# An antibody Fv against a SirA-like protein: side chains at the interface

The surface covered by this antibody Fv lay across two helices and the adjoining loops of its target, a SirA-like protein from Eubacteriales. It combined a nonpolar patch of methionine, proline and isoleucine with neighbouring acidic and basic side chains. All structures and binding effects described here were computed, and none is an experimental finding.

Target sequence: MYELDCLGDMCPIPIMKLKQCKQIKEKGGQLKLVTDHSCVVESISDYCRKQKLQIHVVEPMNGIWELYIEN

Starting Fv: VH: EVQLVQSGAEVKKPGSSVKVSCKASGYTFTSYVIHWVRQAPGQGLEWIGEIYTGRGSANYNQKFKDRATLTVDKSTSTAYMELSSLRSEDTAVYYCARWYYDEDTDEVTAIWGQGTLVTVSS VL: DIQMTQSPSSVSASVGDRVTITCKASQGDPFLTAWYQQKPGKSPKLLIYAVDGLQSGVPSRFSDSGSGTDFTLTISSLQPEDFATYFCQQWGKYSLTFGGGTKVEIK

Predicted complex (target, then binder):
């Protein structure tokens, strides 16, 4: 699975990186996004709802989120 | 409405410390990082650091790491910046700021506090 | 550690002139940049975030471009209200870096 490493990226940056990813543009496409900024979780979840992408959010460590996104 | 309201101007002597407050309203305080930036008179902007308001941890510009301390009080939705061992070159306007992406407008939003003038003089 | 060099430090121009301000980063990505306008006594105001991210309420005469480590802000037809200081900014991992600023004066 393609991994988009957004640790250290401030709030506006991860959504912009996601929008540029071709890995989720095709049906069946998948990626994992990793962030340590909680505002990223909110903005990515809203984007996925609007784009009809599936998203599953896990917090494996306090303050670290993994976002699993599928087309 | 999202707002960041800072404490009032301060006059300090060299060698002392200052603690500037930044009270947030209109959003979930623990969901967003608060940044601190300063601007000396007639100069550009200089990033001091950021604080993760949920977990209370901070990242600092290396220049300020030994003298700056960023903290939060979640119960009052307030961020603080303390700068110790003040010198005359620390005279500046100190800002708190927040950035976020607004999915509804497809825009980045930057919210700045009004600024706090700290004057360091003997 | 990203270093930003902004030029010119000041420019004096007439209403209607085209003004171009340049920032050069020691390293970085052009889409990780922003441009701010600051008037005396006021907080900075975000004009453009990344290439083509013009903010609502910002006149279309403001535009930017970027390639590699070089970024520009262009005011296509300077207006009297554009008298201000302009700053570039770039995000790094756990860091922010600002340019030194460009003061735009209207003759």

The nonpolar patch comprised target M10, P12, I13, I15 and M16. Below, binder residues are labelled heavy or light, and unlabelled residues belong to the target. Numbering is sequential along each chain. Each variant was made from, and compared with, the running best, initially the starting Fv.

## The loops facing D9, S38 and K50

The first variant combined heavy S31R with light D29N and F31L. Heavy S31 had hydrogen-bonded through its backbone to S38 and C39, light F31 had grazed M16, K17 and Q20, and light D29 had lacked a steady partner. The model indicated essentially unaltered binding, and the starting Fv was kept. The arginine added a salt bridge to E42 and the leucine rested on Q20, without evident net benefit.

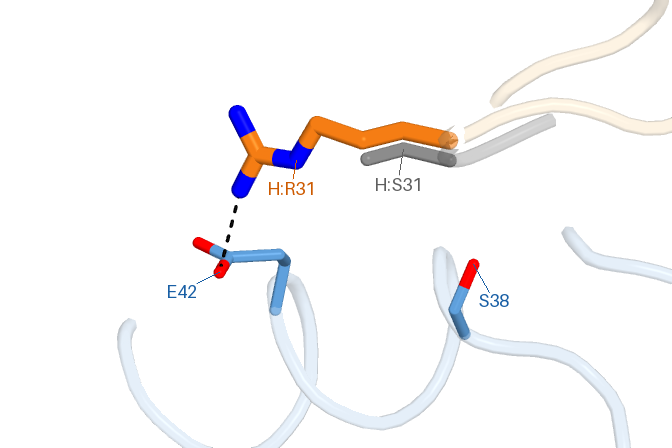
Heavy S31R beside S38 and E42, with the old side chain in gray, the new one in orange and target residues in blue. Here and below, any dashes link polar atoms that lie close in one sampled model; the discussion ignores those that don't recur across predictions.

Heavy R55H came next, with light K93N and L96I. Heavy R55 had bonded to the G63 backbone and light L96 had touched M10, while light K93 had paired with D9 and bonded to the D5 and L7 backbones. Modelled with the target, this variant was seemingly a weaker binder. It could not be placed reliably, so loss of the lysine's polar network is only a plausible cause.

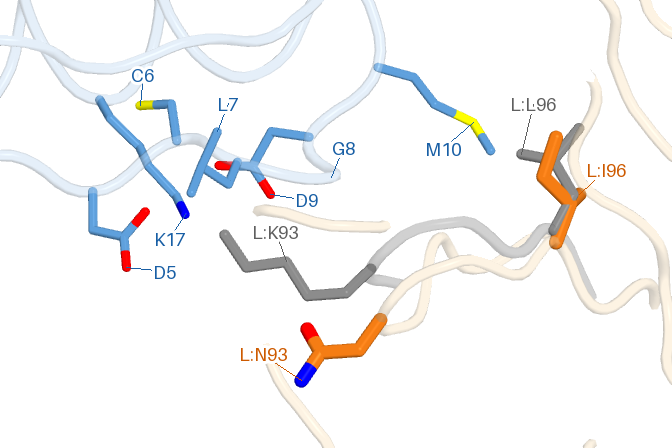
Light K93N and L96I, laid onto the earlier pose, near D5, L7, D9 and M10.

Light K93F altered the same lysine, alongside heavy S31Q beside C39 and heavy V108M, where valine had rested on P12. Here, predicted binding got far worse. The pose was again uncertain. Phenylalanine can supply neither a salt bridge nor side-chain hydrogen bonds, although the heavy changes may also have contributed.

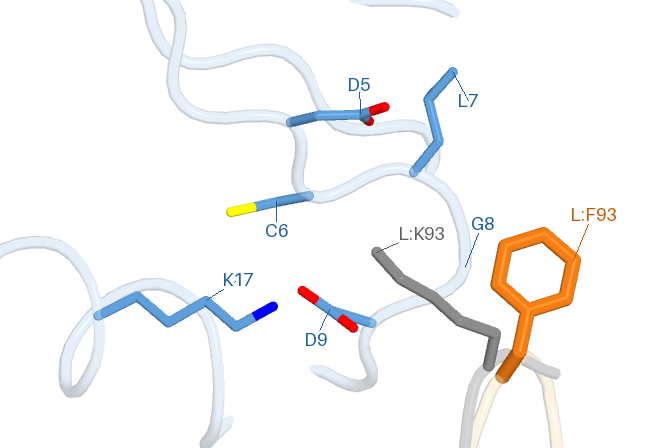
Light K93F near D5, L7, D9 and K17.

Heavy Y52R and E103D were combined with light Y94N and S95M. Heavy Y52 had lain against D36 and H37, and heavy E103 against D46, Y47 and K50; light Y94 had bonded to G8 and D36, and light S95 had skimmed M10. Model output showed little change in binding, and the variant was set aside. Light N94 kept the backbone bond to G8 but lost D36, and heavy D103 sat near the like-charged D46. New salt bridges, from heavy R52 to D36 and heavy R55 to E59, may have compensated.

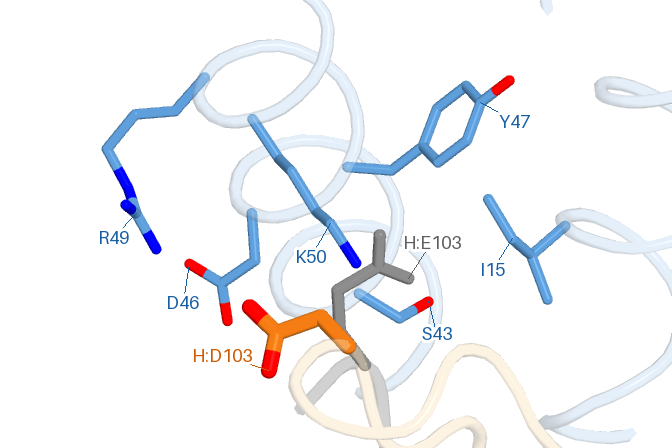
Heavy E103D near D46, Y47 and K50.

## Around C39, E42 and the nonpolar patch

Heavy S31R returned with heavy V33H and light F31Y. The serine had bonded to S38 and C39, the valine had touched H37, and the phenylalanine had brushed the M16 helix. In the modelled complex this was seemingly a stronger binder, and it became the running best. Heavy R31 paired with E42, heavy H33 reached both C11 and H37, and light Y31 only grazed Q20. Heavy R55 also gained a salt bridge to E59. Since heavy S31R had earlier appeared without net gain, its companions probably mattered.

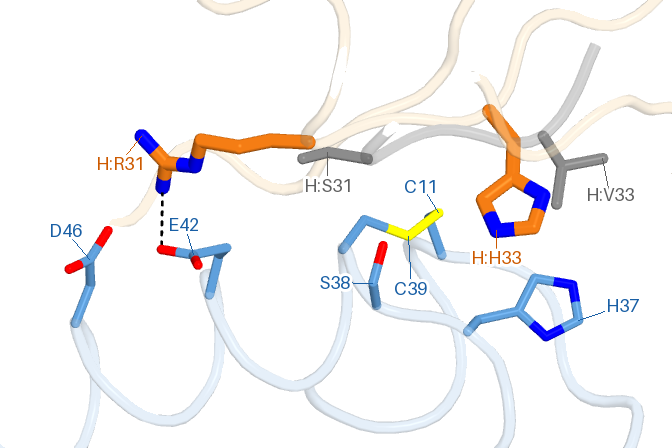
Heavy S31R and V33H with C11, H37, C39 and E42.

The next changes were heavy D104Y and V108L with light L32Q and L96G. In that order, the old residues had grazed K50, covered P12 and M16, touched I13, and touched M10. When it came to this set, computed binding got worse. The tyrosine found no steady partner, heavy L108 lost M16, and light G96 scarcely reached M10, although light Q32 retained I13. Thinner coverage of the nonpolar patch was a likely cause.

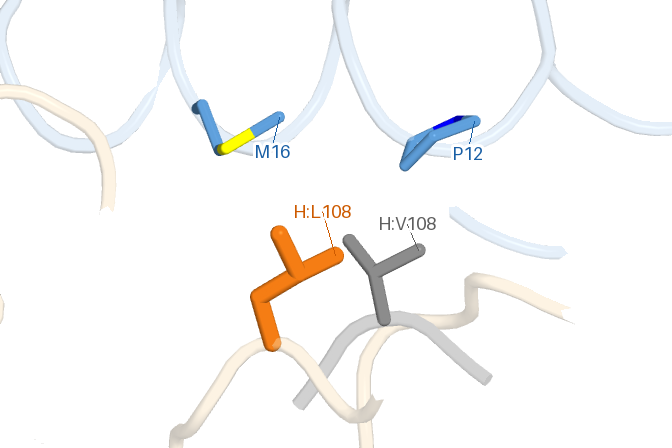
Heavy V108L beside P12 and M16.

Heavy R31Y, R55Y and E103W put aromatic rings in place of residues that had paired with E42, paired with E59, and lain along D46 and Y47, respectively. The model predicted impaired binding. Every ring found target surface, including W65 for heavy Y55, but the salt bridges disappeared. Added bulk apparently did not make up for the lost polar contacts.

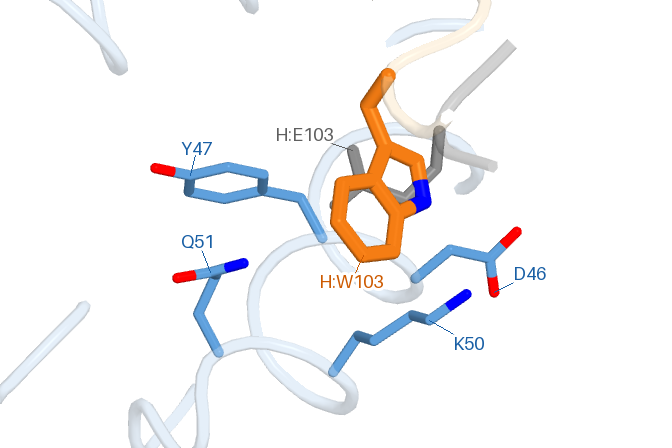
Heavy E103W near D46, Y47 and K50.

Heavy Y32H and Y52F, at residues touching C39 and S38, accompanied light Y31N and S95N, at residues skimming Q20 and M10. The modelled variant seemed no different as a binder and was not retained. Both heavy positions kept their packing, the histidine added a hydrogen bond to E42, and the asparagines remained marginal, consistent with a largely undisturbed interface.

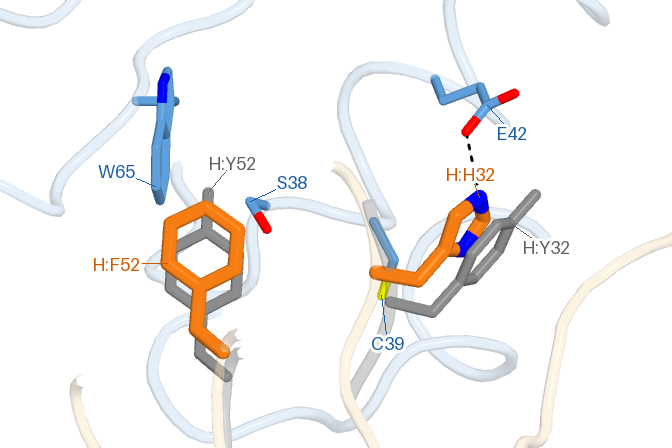
Heavy Y52F and Y32H with S38, C39 and E42.

Light Y31N was then joined by light W91L and S95D. Of the old residues, only the tryptophan had made substantial contact, spanning M10, P12 and I13. With these changes, predicted binding declined. The leucine reached I13 alone, while the other positions contributed little contact. This suggested that the broad indole ring suited the nonpolar patch better than a smaller, branched side chain.

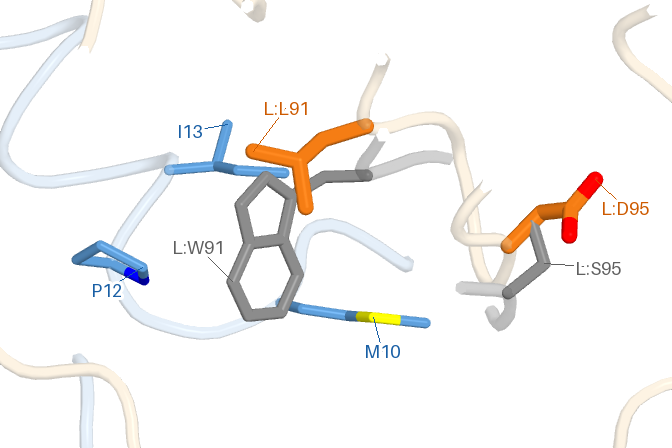
Light W91L and S95D near M10, P12 and I13.

Heavy H33P and R55D were tested with light Y31G. The histidine had touched C11 and H37, the arginine had engaged E59 and N62, and the tyrosine had grazed Q20. Model output indicated about the same binding, so the running best stood. Proline settled on C39, while aspartate and glycine had no steady partners. Heavy Y52 gained H37, perhaps offsetting the losses, and the E59 salt bridge appeared dispensable.

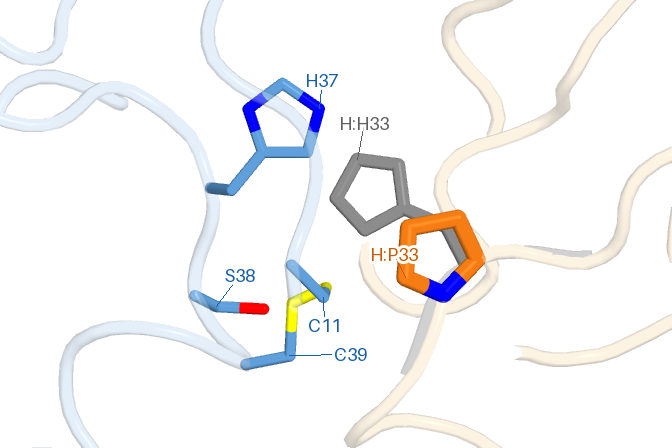
Heavy H33P with C11, H37 and C39.

## Heavy CDR3 and the surface around K19 and K50

Heavy R31L and Y101K were combined with light L96Y. Heavy R31 had paired with E42, heavy Y101 had touched I15 and bonded to K19, and light L96 had rested on M10. As modelled, the variant was seemingly a weaker binder. The E42 salt bridge vanished and heavy K101 approached the similarly charged K19. These costs may have outweighed gains such as a bond from light Y96 to the G8 backbone.

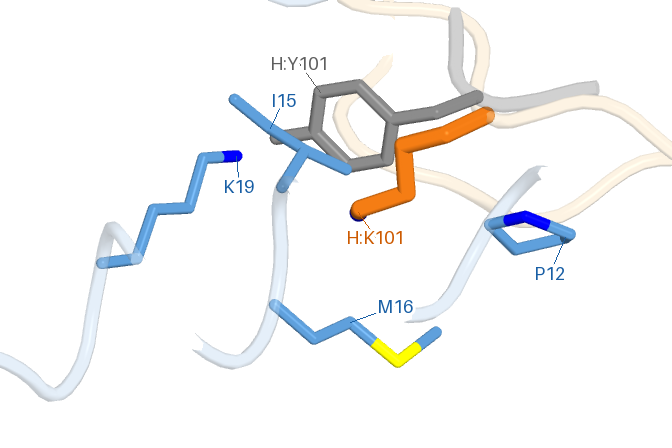
Heavy Y101K near P12, I15 and K19.

Heavy I34M, R55D, E103D and V108F followed. The isoleucine had made no steady contact; the others had engaged, respectively, E59 and N62, the D46 to K50 stretch, and P12 and M16. For this combination, predicted binding got better, and it became the running best. Heavy D103 formed a salt bridge with K50, touched I15 and Y47, and bonded through its backbone to K19. Heavy D55 bonded to S38, heavy F108 covered P12, and heavy Y52 gained a bond to E42, while heavy M34 stayed out of contact. Each aspartate had appeared in a neutral variant, so the gain may have required the combination.

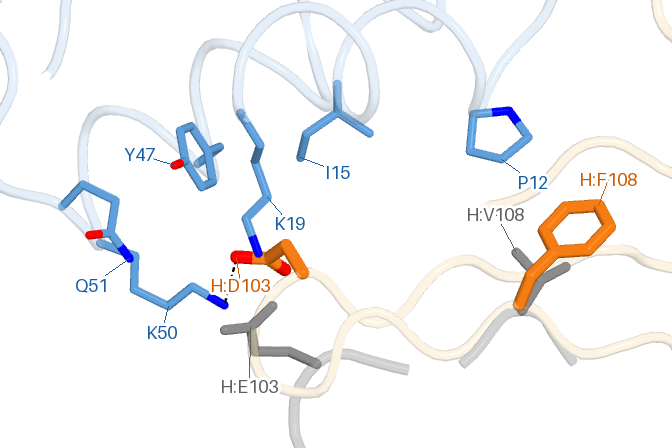
Heavy E103D and V108F near P12, K19, Y47 and K50, with the old binder laid onto the new pose.

Heavy D103T changed that K50 partner, together with light G92A and Y94T. Light G92 had skimmed G8 and M10, whereas light Y94 had bonded to G8 and D36 and touched H37. The model predicted greatly impaired binding. Heavy T103 hydrogen-bonded to D46 and K50 but carried no charge, and both new light residues merely brushed M10. Weakening separate anchors at once could explain the size of the loss.

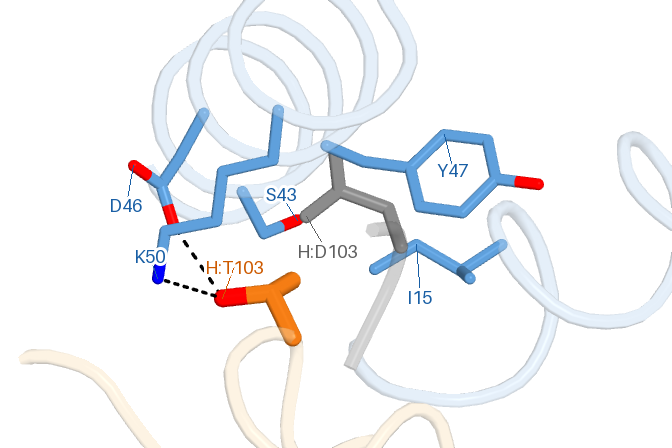
Heavy D103T near D46, Y47 and K50, with the old binder laid onto the new pose.

## M16 and the surrounding contacts

Heavy S57K was introduced with light V51I and Q55P. The serine had grazed S38, the valine had grazed M16 and Q20, and the glutamine had lacked steady contact. Modelled in complex, this variant seemed a stronger binder and became the running best. Light I51 now packed against M16, heavy K57 only brushed D36, and light P55 remained unengaged. The longer nonpolar side chain offered the simplest explanation, though it was not tested alone.

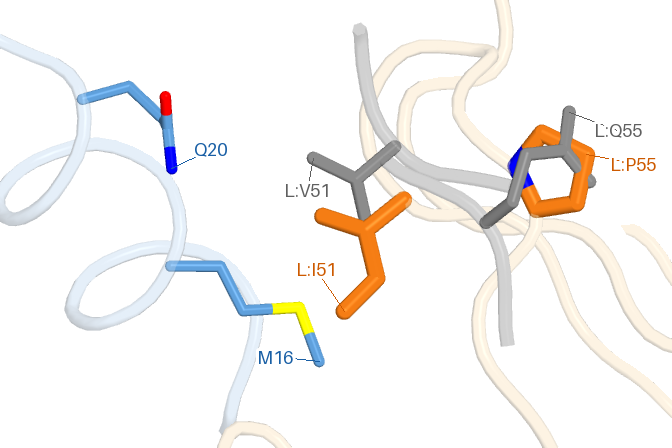
Light V51I and Q55P with M16 and Q20.

Heavy D55H, Y101V and F108T replaced an aspartate bonded to S38 and rings that had covered P12 and M16, with the tyrosine also touching I15. In this case, computed binding got worse. The pose shifted, leaving heavy H55 on N62, heavy V101 on S43 and heavy T108 on P12. The smaller side chains probably could not cover the nonpolar patch as the rings had.

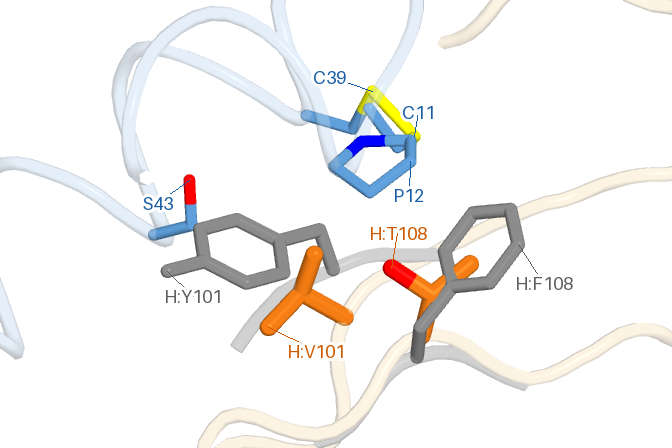
Heavy Y101V and F108T near P12 and S43, with the old binder laid onto the new pose.

Heavy D103Y accompanied light Y31I and I51V. The aspartate had paired with K50, and both light residues had touched M16, the tyrosine by now also bonding to its backbone. Model output pointed to impaired binding. Heavy Y103 lay against I15, Y47 and K50 without a salt bridge, light I31 kept its packing but not the hydrogen bond, and light V51 lost M16. Any of these losses could have contributed.

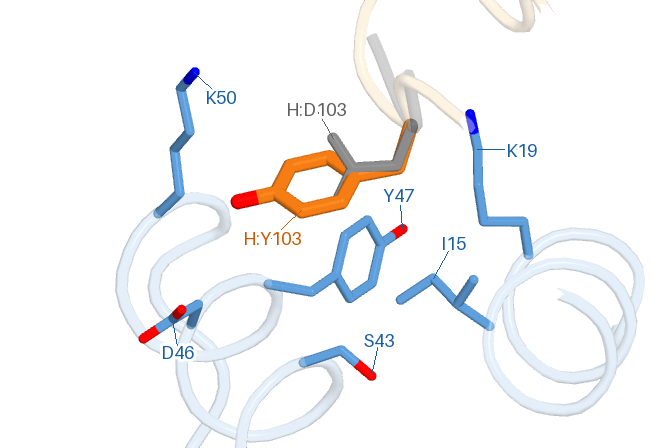
Heavy D103Y with I15, K19, Y47 and K50.

Heavy D55H and D104E were combined with light W91L. The aspartates had engaged S38 and K50, respectively, and the tryptophan had covered M10 and P12. The modelled variant appeared a much weaker binder. Heavy E104 preserved the salt bridge, heavy H55 moved to W65, and light L91 touched M10 and I13 but not P12. The recurrence of light W91L in a weaker variant implicated the indole, although heavy D55H had the same history.

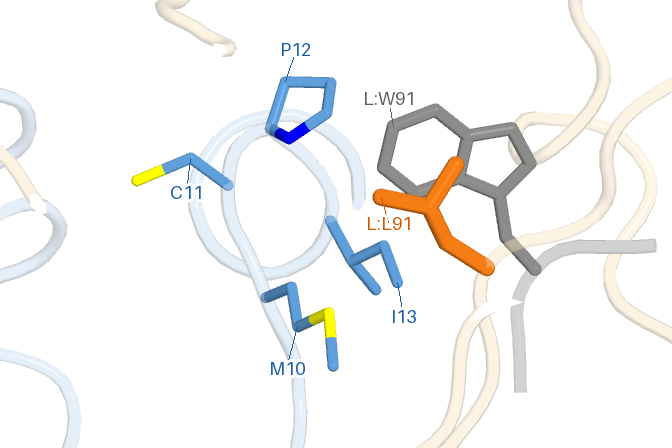
Light W91L beside M10, P12 and I13.

Heavy R31S, G54A and D103Y were tested with light Y94S. Heavy R31 had paired with E42 and D46, heavy G54 had lacked a partner, heavy D103 had paired with K50, and light Y94 had engaged G8, D36 and H37. Predicted binding got far worse. Heavy S31 merely grazed C39, heavy A54 stayed unengaged, heavy Y103 lay on S43, and light S94 kept only its bonds to G8. The combined loss of polar anchors was the likely reason.

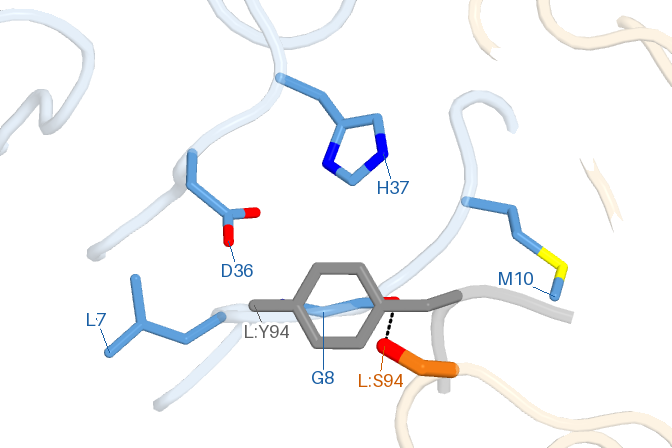
Light Y94S near G8, D36 and H37.

## The interface as a whole

The best design overall carried heavy S31R, V33H, I34M, R55D, S57K, E103D and V108F with light F31Y, V51I and Q55P. It was predicted to bind far better than the starting Fv, and its interface was modelled with confidence.

Final Fv: VH: EVQLVQSGAEVKKPGSSVKVSCKASGYTFTRYHMHWVRQAPGQGLEWIGEIYTGDGKANYNQKFKDRATLTVDKSTSTAYMELSSLRSEDTAVYYCARWYYDDDTDEFTAIWGQGTLVTVSS VL: DIQMTQSPSSVSASVGDRVTITCKASQGDPYLTAWYQQKPGKSPKLLIYAIDGLPSGVPSRFSDSGSGTDFTLTISSLQPEDFATYFCQQWGKYSLTFGGGTKVEIK

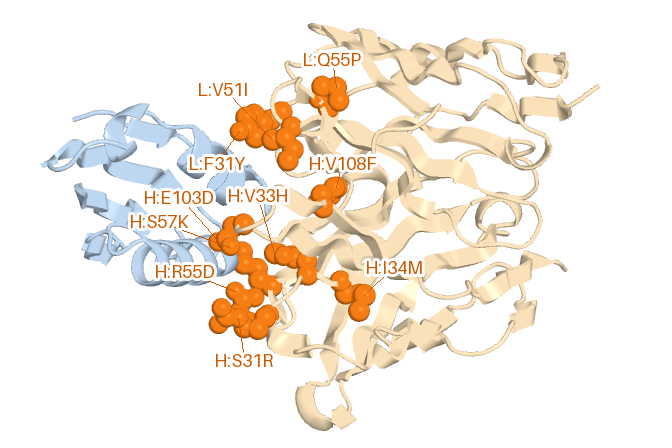
The final complex, with the target in pale blue, the binder in pale orange and side chains that differ from the start as orange spheres.

Because changes were always made in groups, preferences at single positions remain inferences. The predictions favored broad coverage of M10, P12, I13, I15 and M16, using aromatic rings at heavy 101 and 108 and light 31 and 91, supported by aliphatic side chains at light 32, 51 and 96.

Around that patch they favored complementary charges: arginine at heavy 31 for E42 and D46, acidic residues at heavy 103, 104 and 106 for K50 and K19, and lysine at light 93 for D9. Tyrosine at light 94 linked G8 to D36, and its replacement was tolerated only in a variant where another residue engaged D36. Heavy 33, 52 and 55 accepted more varied chemistry.

The predictions disfavored combinations that shrank the side chains over the nonpolar patch, placed a positive charge beside K19, or exchanged the salt-bridging residues at heavy 31, heavy 103 and light 93 for uncharged ones.